# Side-chain swaps in a nanobody against a GrpB family protein

The target is a GrpB family protein from Micrococcales.

Target sequence: MIELSGHRTEWAEAFRLEAARLTAALHTEVDAIEHIGSTAVPGLVAKPIIDLAARASDGTDPRALGPLLVELGYDPKPAGPTTHAVYARSDGSRRTHLLHVFTADDWEHCNQRLFRDKLLHDASAVRRYQDLKLGLAAAHDDGRAYTAAKLPLIEELLNEERAARGLPPTTAWDK

Starting nanobody, numbered sequentially rather than by an antibody scheme: QVQLQESGGGLVQPGGSLRLSCAASGTIFSIFFMGWYRQAPGKERELVASISSDGYTIYAESVEGRFTISRDNVKNTLYLQMNSLKPEDTAMYYCRDAYEDSWGQGTQVTVSS

Everything said here about structures and binding is computed, not measured.

## Round 1: S53P and D54S

In the binder's CDR2, S53 only grazes target E34 and R113, while D54 forms a salt bridge with R113. What do S53P and D54S do together?

Prediction: Computed binding goes down sharply, and no reliable pose emerges. Proline may distort the loop, and serine lacks the charge for a salt bridge, but their effects cannot be separated.

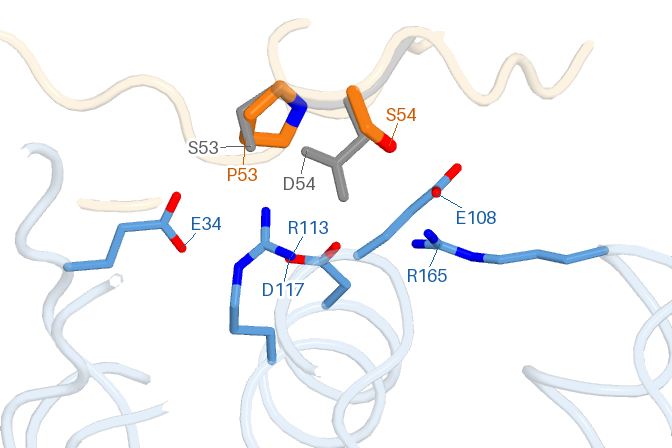
S53P and D54S laid onto the parent's pose near target E34 and R113, with old side chains gray, new ones orange and target residues blue. Each close-up shows one of several predicted models, with close polar atoms joined by dashes; the text goes by what most predictions agree on, which may be fewer bonds.

## Round 2: F33Y and A98M

Binder F33, in CDR1, rests against the target's helical residues D117, L120 and H121, and A98, in CDR3, touches L120. How does the larger pair F33Y and A98M fare?

Prediction: The variant scores above the starting design and becomes the parent sequence. Y33 keeps the same partners, while M98 lies against target H121. Methionine's longer reach may cover this helix better, though neither swap is tested alone.

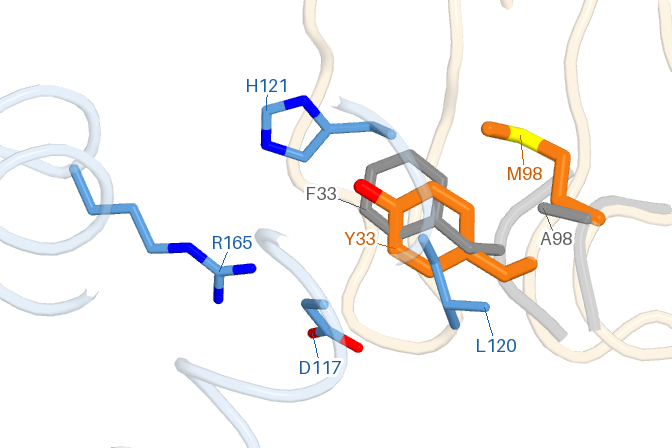
F33Y and A98M beside target D117, L120 and H121.

## Round 3: F32L

The binder's CDR1 residue F32 lies against target E34, on a strand, and R116, on a helix. What follows from F32L, which trades the ring for a smaller branched chain?

Prediction: The swap is computed to be highly unfavorable, leaving no dependable pose. In this parent sequence, the broad ring probably provides an anchor that leucine cannot replace by itself.

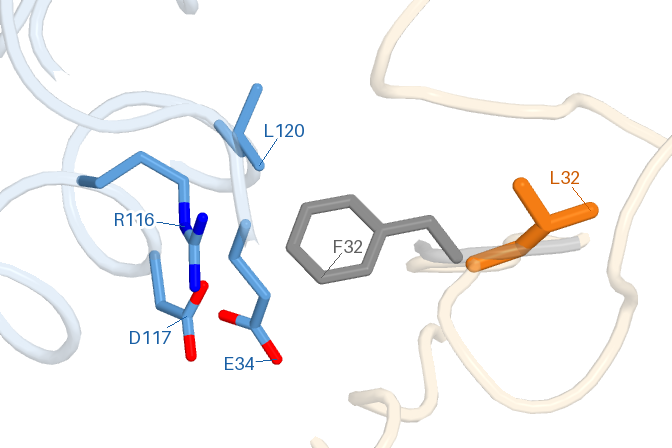
F32L near target E34 and R116.

## Round 4: Y56K

Binder Y56, in CDR2, hydrogen-bonds to the backbone of target A164 and leans on R165. How does Y56K compare?

Prediction: It scores far below the parent sequence. K56 retains both interactions, but binder F32 loses target R116, and binder D54 gains a salt bridge with target R165 while nearing the like-charged D117. A positive lysine may suit the neighboring arginine less well than a ring does.

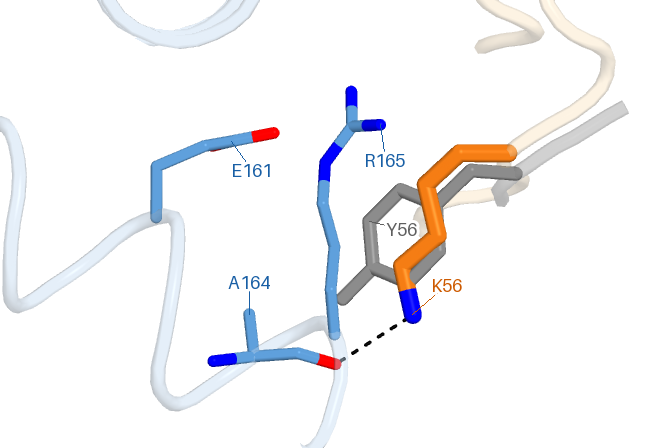
Y56K beside target A164 and R165.

## Round 5: F32M

Binder F32 still meets target E34 and R116. What happens with F32M, a flexible hydrophobic replacement?

Prediction: The predicted effect is strongly negative. M32 finds no lasting partner, binder Y56 loses its hydrogen bond to target A164, and binder M98 leaves target H121. As with leucine, hydrophobicity alone seems insufficient, and the ring may help seat the other loops.

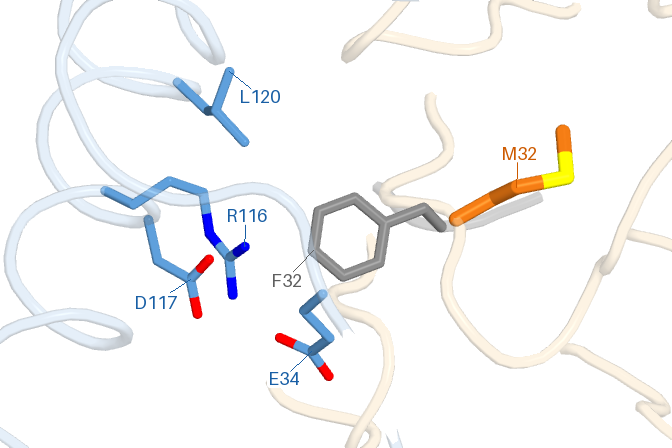
F32M near target E34 and R116.

## Round 6: F32N and M98V

Binder F32 contacts target E34 and R116, and binder M98 reaches target H121. What is the result of pairing polar F32N with the shorter M98V?

Prediction: Computed binding goes down. The pose shifts, N32 makes no consistent contact, and V98 touches target L120 instead. Binder I31 settles against target H35 and R116, which may explain why the drop is milder than with F32L or F32M alone.

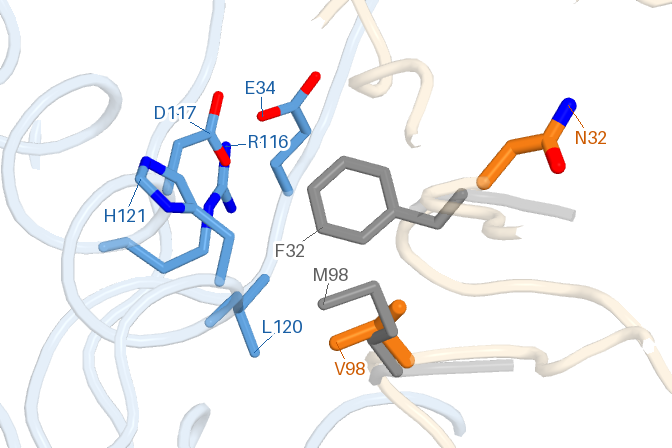
F32N and M98V among target E34, R116, L120 and H121.

## Round 7: F32L and S53N

Binder F32 sits against target E34 and R116, while binder S53 just brushes target E34 and R113. How does F32L behave alongside S53N?

Prediction: The predicted effect is positive, and both swaps enter the parent sequence. N53 hydrogen-bonds to target E34 and binder I31 gains target F15, although L32 has no steady partner here. Since F32L alone fares badly on the same parent, S53N makes the difference. Its amide, longer than serine's side chain, plausibly supplies a new hold on E34.

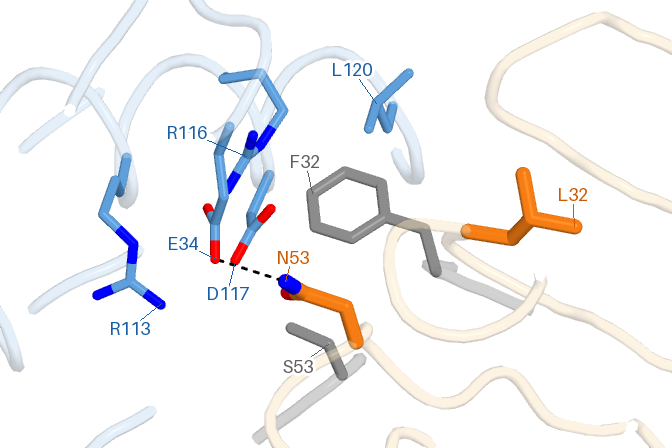
F32L and S53N around target E34, R113 and R116.

## Round 8: Y33R and Y56W

Binder Y33 covers target D117, L120 and H121, and binder Y56 bonds to the backbone of target A164 beside R165. What comes of Y33R with Y56W?

Prediction: The pair is computed to be very unfavorable, with no trustworthy pose. Arginine may sit poorly against L120 despite the nearby acid, or tryptophan may be too bulky. Either could be responsible.

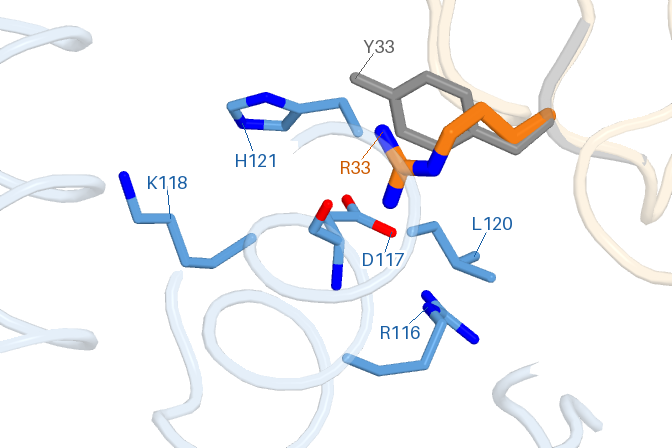
Y33R laid onto the parent's pose beside target D117, L120 and H121.

## Round 9: S30V

Binder S30, in CDR1, has no persistent contact with the target. Does S30V change anything?

Prediction: Computed binding goes up, and S30V is carried forward. V30 meets target F15, and binder F29 now lies along the target helix at F15, R16 and A19. In exchange, binder I28, I31 and E100 lose their packing against target R16, F15 and A12, respectively. Valine appears to reseat CDR1 so that nonpolar side chains cover this largely hydrophobic patch.

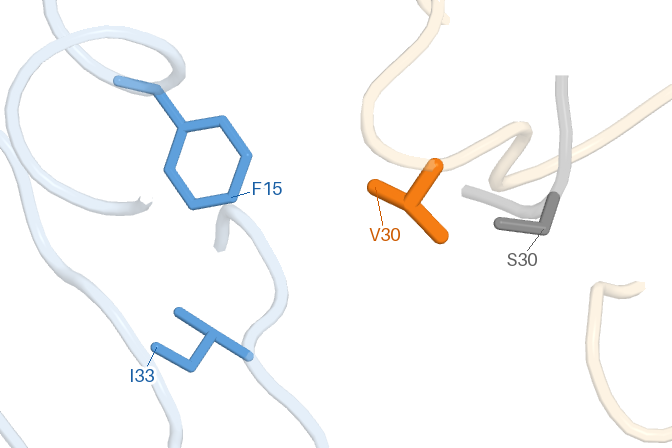
S30V near target F15 and I33.

## Round 10: F29Y and D54S

Binder F29 nestles among target F15, R16, A19 and I33. Binder D54 pairs with target R113 but also lies near the like-charged E34. What do F29Y and D54S yield?

Prediction: The variant scores far below the parent sequence. Y29 no longer touches target I33, binder V30 loses target F15, and S54 merely skims target R165. The added hydroxyl may disturb the hydrophobic fit, and losing the salt bridge may outweigh any relief from repulsion.

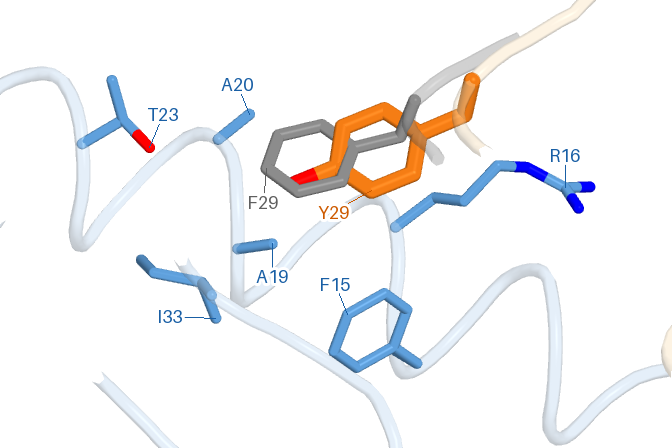
F29Y among target F15, R16, A19 and I33.

## Round 11: M98S

Binder M98 rests on target H121. What is the effect of shrinking it to a polar residue with M98S?

Prediction: Computed binding goes down steeply. S98 touches target L120 and hydrogen-bonds to its backbone, but binder F29, V30 and Y56 lose their contact with target I33, contact with F15 and bond to A164, respectively. A long nonpolar side chain here seems to steady the whole pose in a way the new hydrogen bond does not.

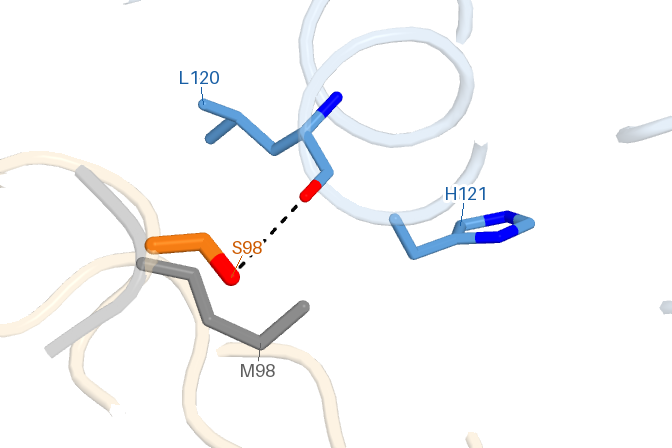
M98S beside target L120 and H121.

## Round 12: F29S and Y33L

Binder F29 contacts target F15, R16, A19 and I33, and binder Y33 contacts target D117, L120 and H121. How do F29S and Y33L, which remove both rings, perform?

Prediction: The predicted effect is large and negative. L33 keeps its partners, but S29 holds only target R16, to which it hydrogen-bonds. Binder Y56 trades target A164 for H109, while binder I58 and M98 gain target A164 and L120. Uncovering the F15 patch is a likely cost, though Y33L may contribute.

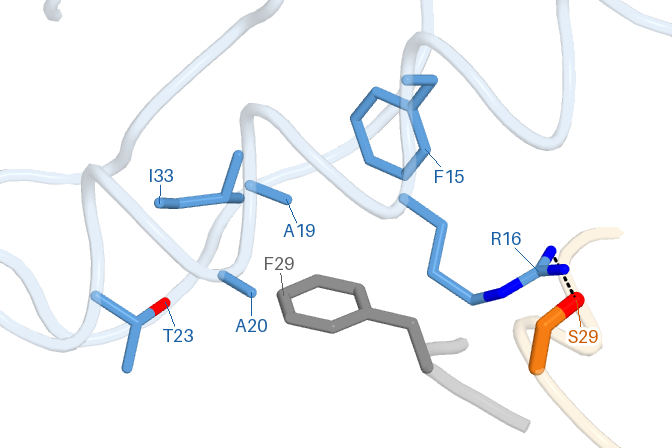
F29S near target F15, R16, A19 and I33.

## Round 13: L32E and Y56Q

In the current parent sequence, binder L32 does touch target E34 and R116, and binder Y56 engages target A164 and R165. What happens with L32E and Y56Q?

Prediction: This combination scores far below the parent. E32 has no stable contact, and Q56 keeps only target R165. Binder I31 gains target H35, but binder F29 loses target F15, A19 and I33. Repulsion from target E34 and the missing ring at binder position 56 are both plausible causes.

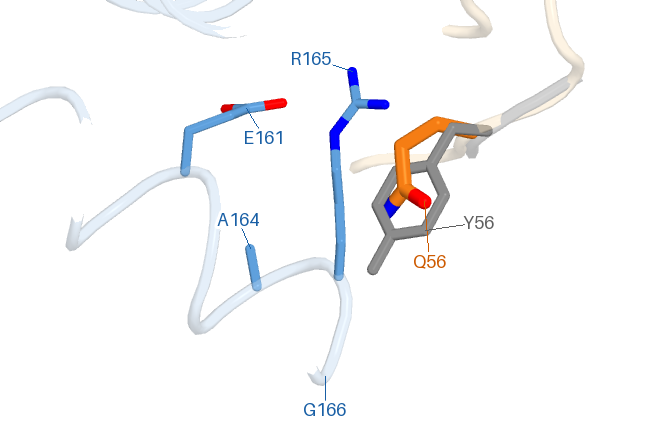
Y56Q beside target A164 and R165.

## Round 14: F29D and D54V

Binder F29 fills the target patch of F15, R16, A19 and I33, and binder D54 bridges to target R113. What results from F29D with D54V?

Prediction: The swaps are computed to be strongly unfavorable. D29 and V54 hardly reach target R16 and R113, respectively, and binder V30 comes off target F15. The chemistry looks mismatched at both sites, with a charge facing a mostly nonpolar patch and a nonpolar group facing a charge.

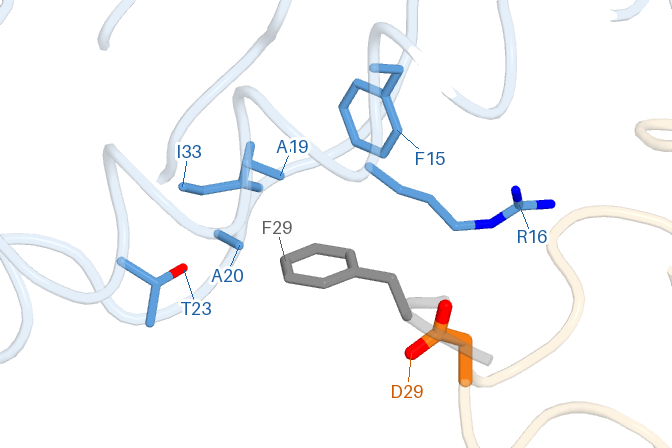
F29D near target F15, R16, A19 and I33.

## Round 15: Y56H and I58V

Binder Y56 contacts target A164 and R165 and bonds to the A164 backbone, while I58, also in CDR2, touches target H121. How do the smaller relatives Y56H and I58V compare?

Prediction: Computed binding goes down. V58 keeps target H121, but H56 retains only target R165, and binder F29 and V30 lose target I33 and F15, respectively. Histidine may be too short to reach A164, although a cost from I58V cannot be excluded.

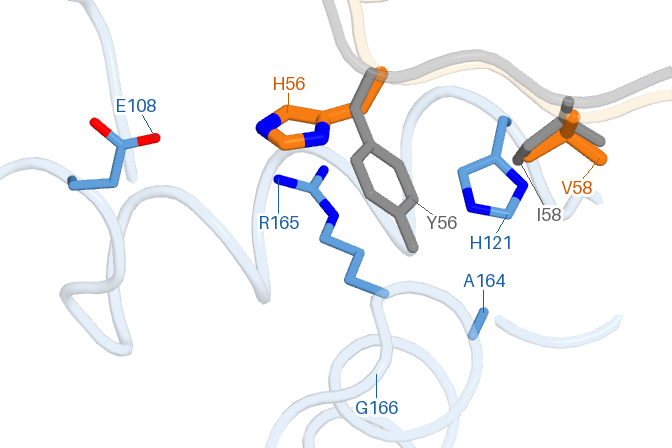
Y56H and I58V near target H121, A164 and R165.

## Round 16: Y33F and M98L

Binder Y33 lies across target D117, L120 and H121, and binder M98 shares H121. What do the conservative swaps Y33F and M98L do?

Prediction: Computed binding is essentially unchanged, so the parent sequence stays. Both new residues keep the same partners. Unless opposing effects cancel, the tyrosine hydroxyl is dispensable and leucine can stand in for methionine.

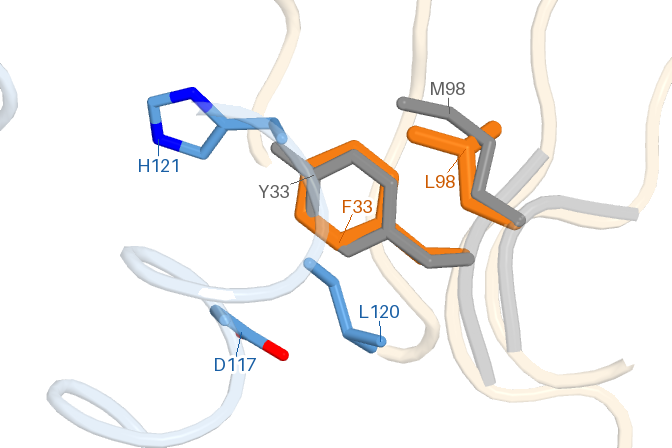
Y33F and M98L beside target D117, L120 and H121.

## Round 17: Y33D

Binder Y33 presents its ring to target D117, L120 and H121. What follows from the small, acidic Y33D?

Prediction: The predicted effect is severely negative, and no convincing pose remains. Aspartate probably leaves L120 uncovered while bringing a negative charge close to D117.

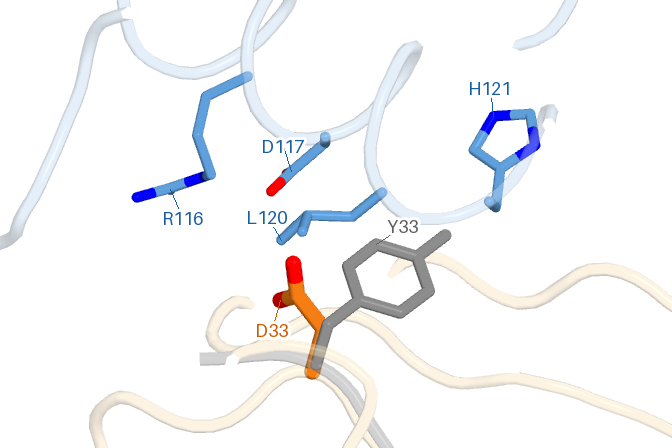
Y33D laid onto the parent's pose beside target D117, L120 and H121.

## The resulting design

The best design is the parent sequence set in round 9, carrying S30V, F32L, F33Y, S53N and A98M. It scores far above the starting nanobody, and its interface is predicted with confidence.

Final sequence: QVQLQESGGGLVQPGGSLRLSCAASGTIFVILYMGWYRQAPGKERELVASISNDGYTIYAESVEGRFTISRDNVKNTLYLQMNSLKPEDTAMYYCRDMYEDSWGQGTQVTVSS

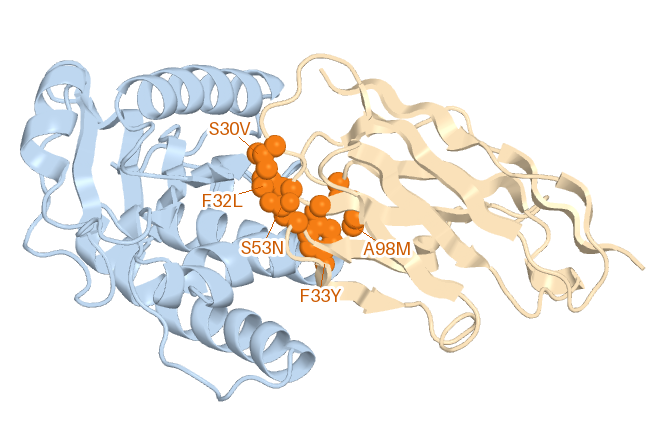
The whole final complex, with the target pale blue, the binder pale orange and side chains that differ from the start as orange spheres.

## What this target wants from a binder

The predictions favor nonpolar cover on two target helices. Around target F15, that means binder F29 supported by V30. Around target L120 and H121, it means phenylalanine or tyrosine at binder position 33 and methionine or leucine at 98, with I58 alongside.

Polar contacts complete the fit: binder N53 with target E34, binder D54 with target R113, and binder Y56 with the backbone of target A164. Binder position 32 favors phenylalanine, with leucine working once N53 is present. In CDR3, binder Y99 contacts target A12, H35 and A40, E100 forms a salt bridge with target R16, and D101 touches target P42, but none is varied, so their importance is untested.

The predictions argue against aspartate at binder position 33, serine at 98, lysine at 56 and methionine at 32. They also discourage replacing F29 or D54, though that evidence comes only from paired swaps. A new hydrogen bond appears to be a poor trade when it costs hydrophobic packing.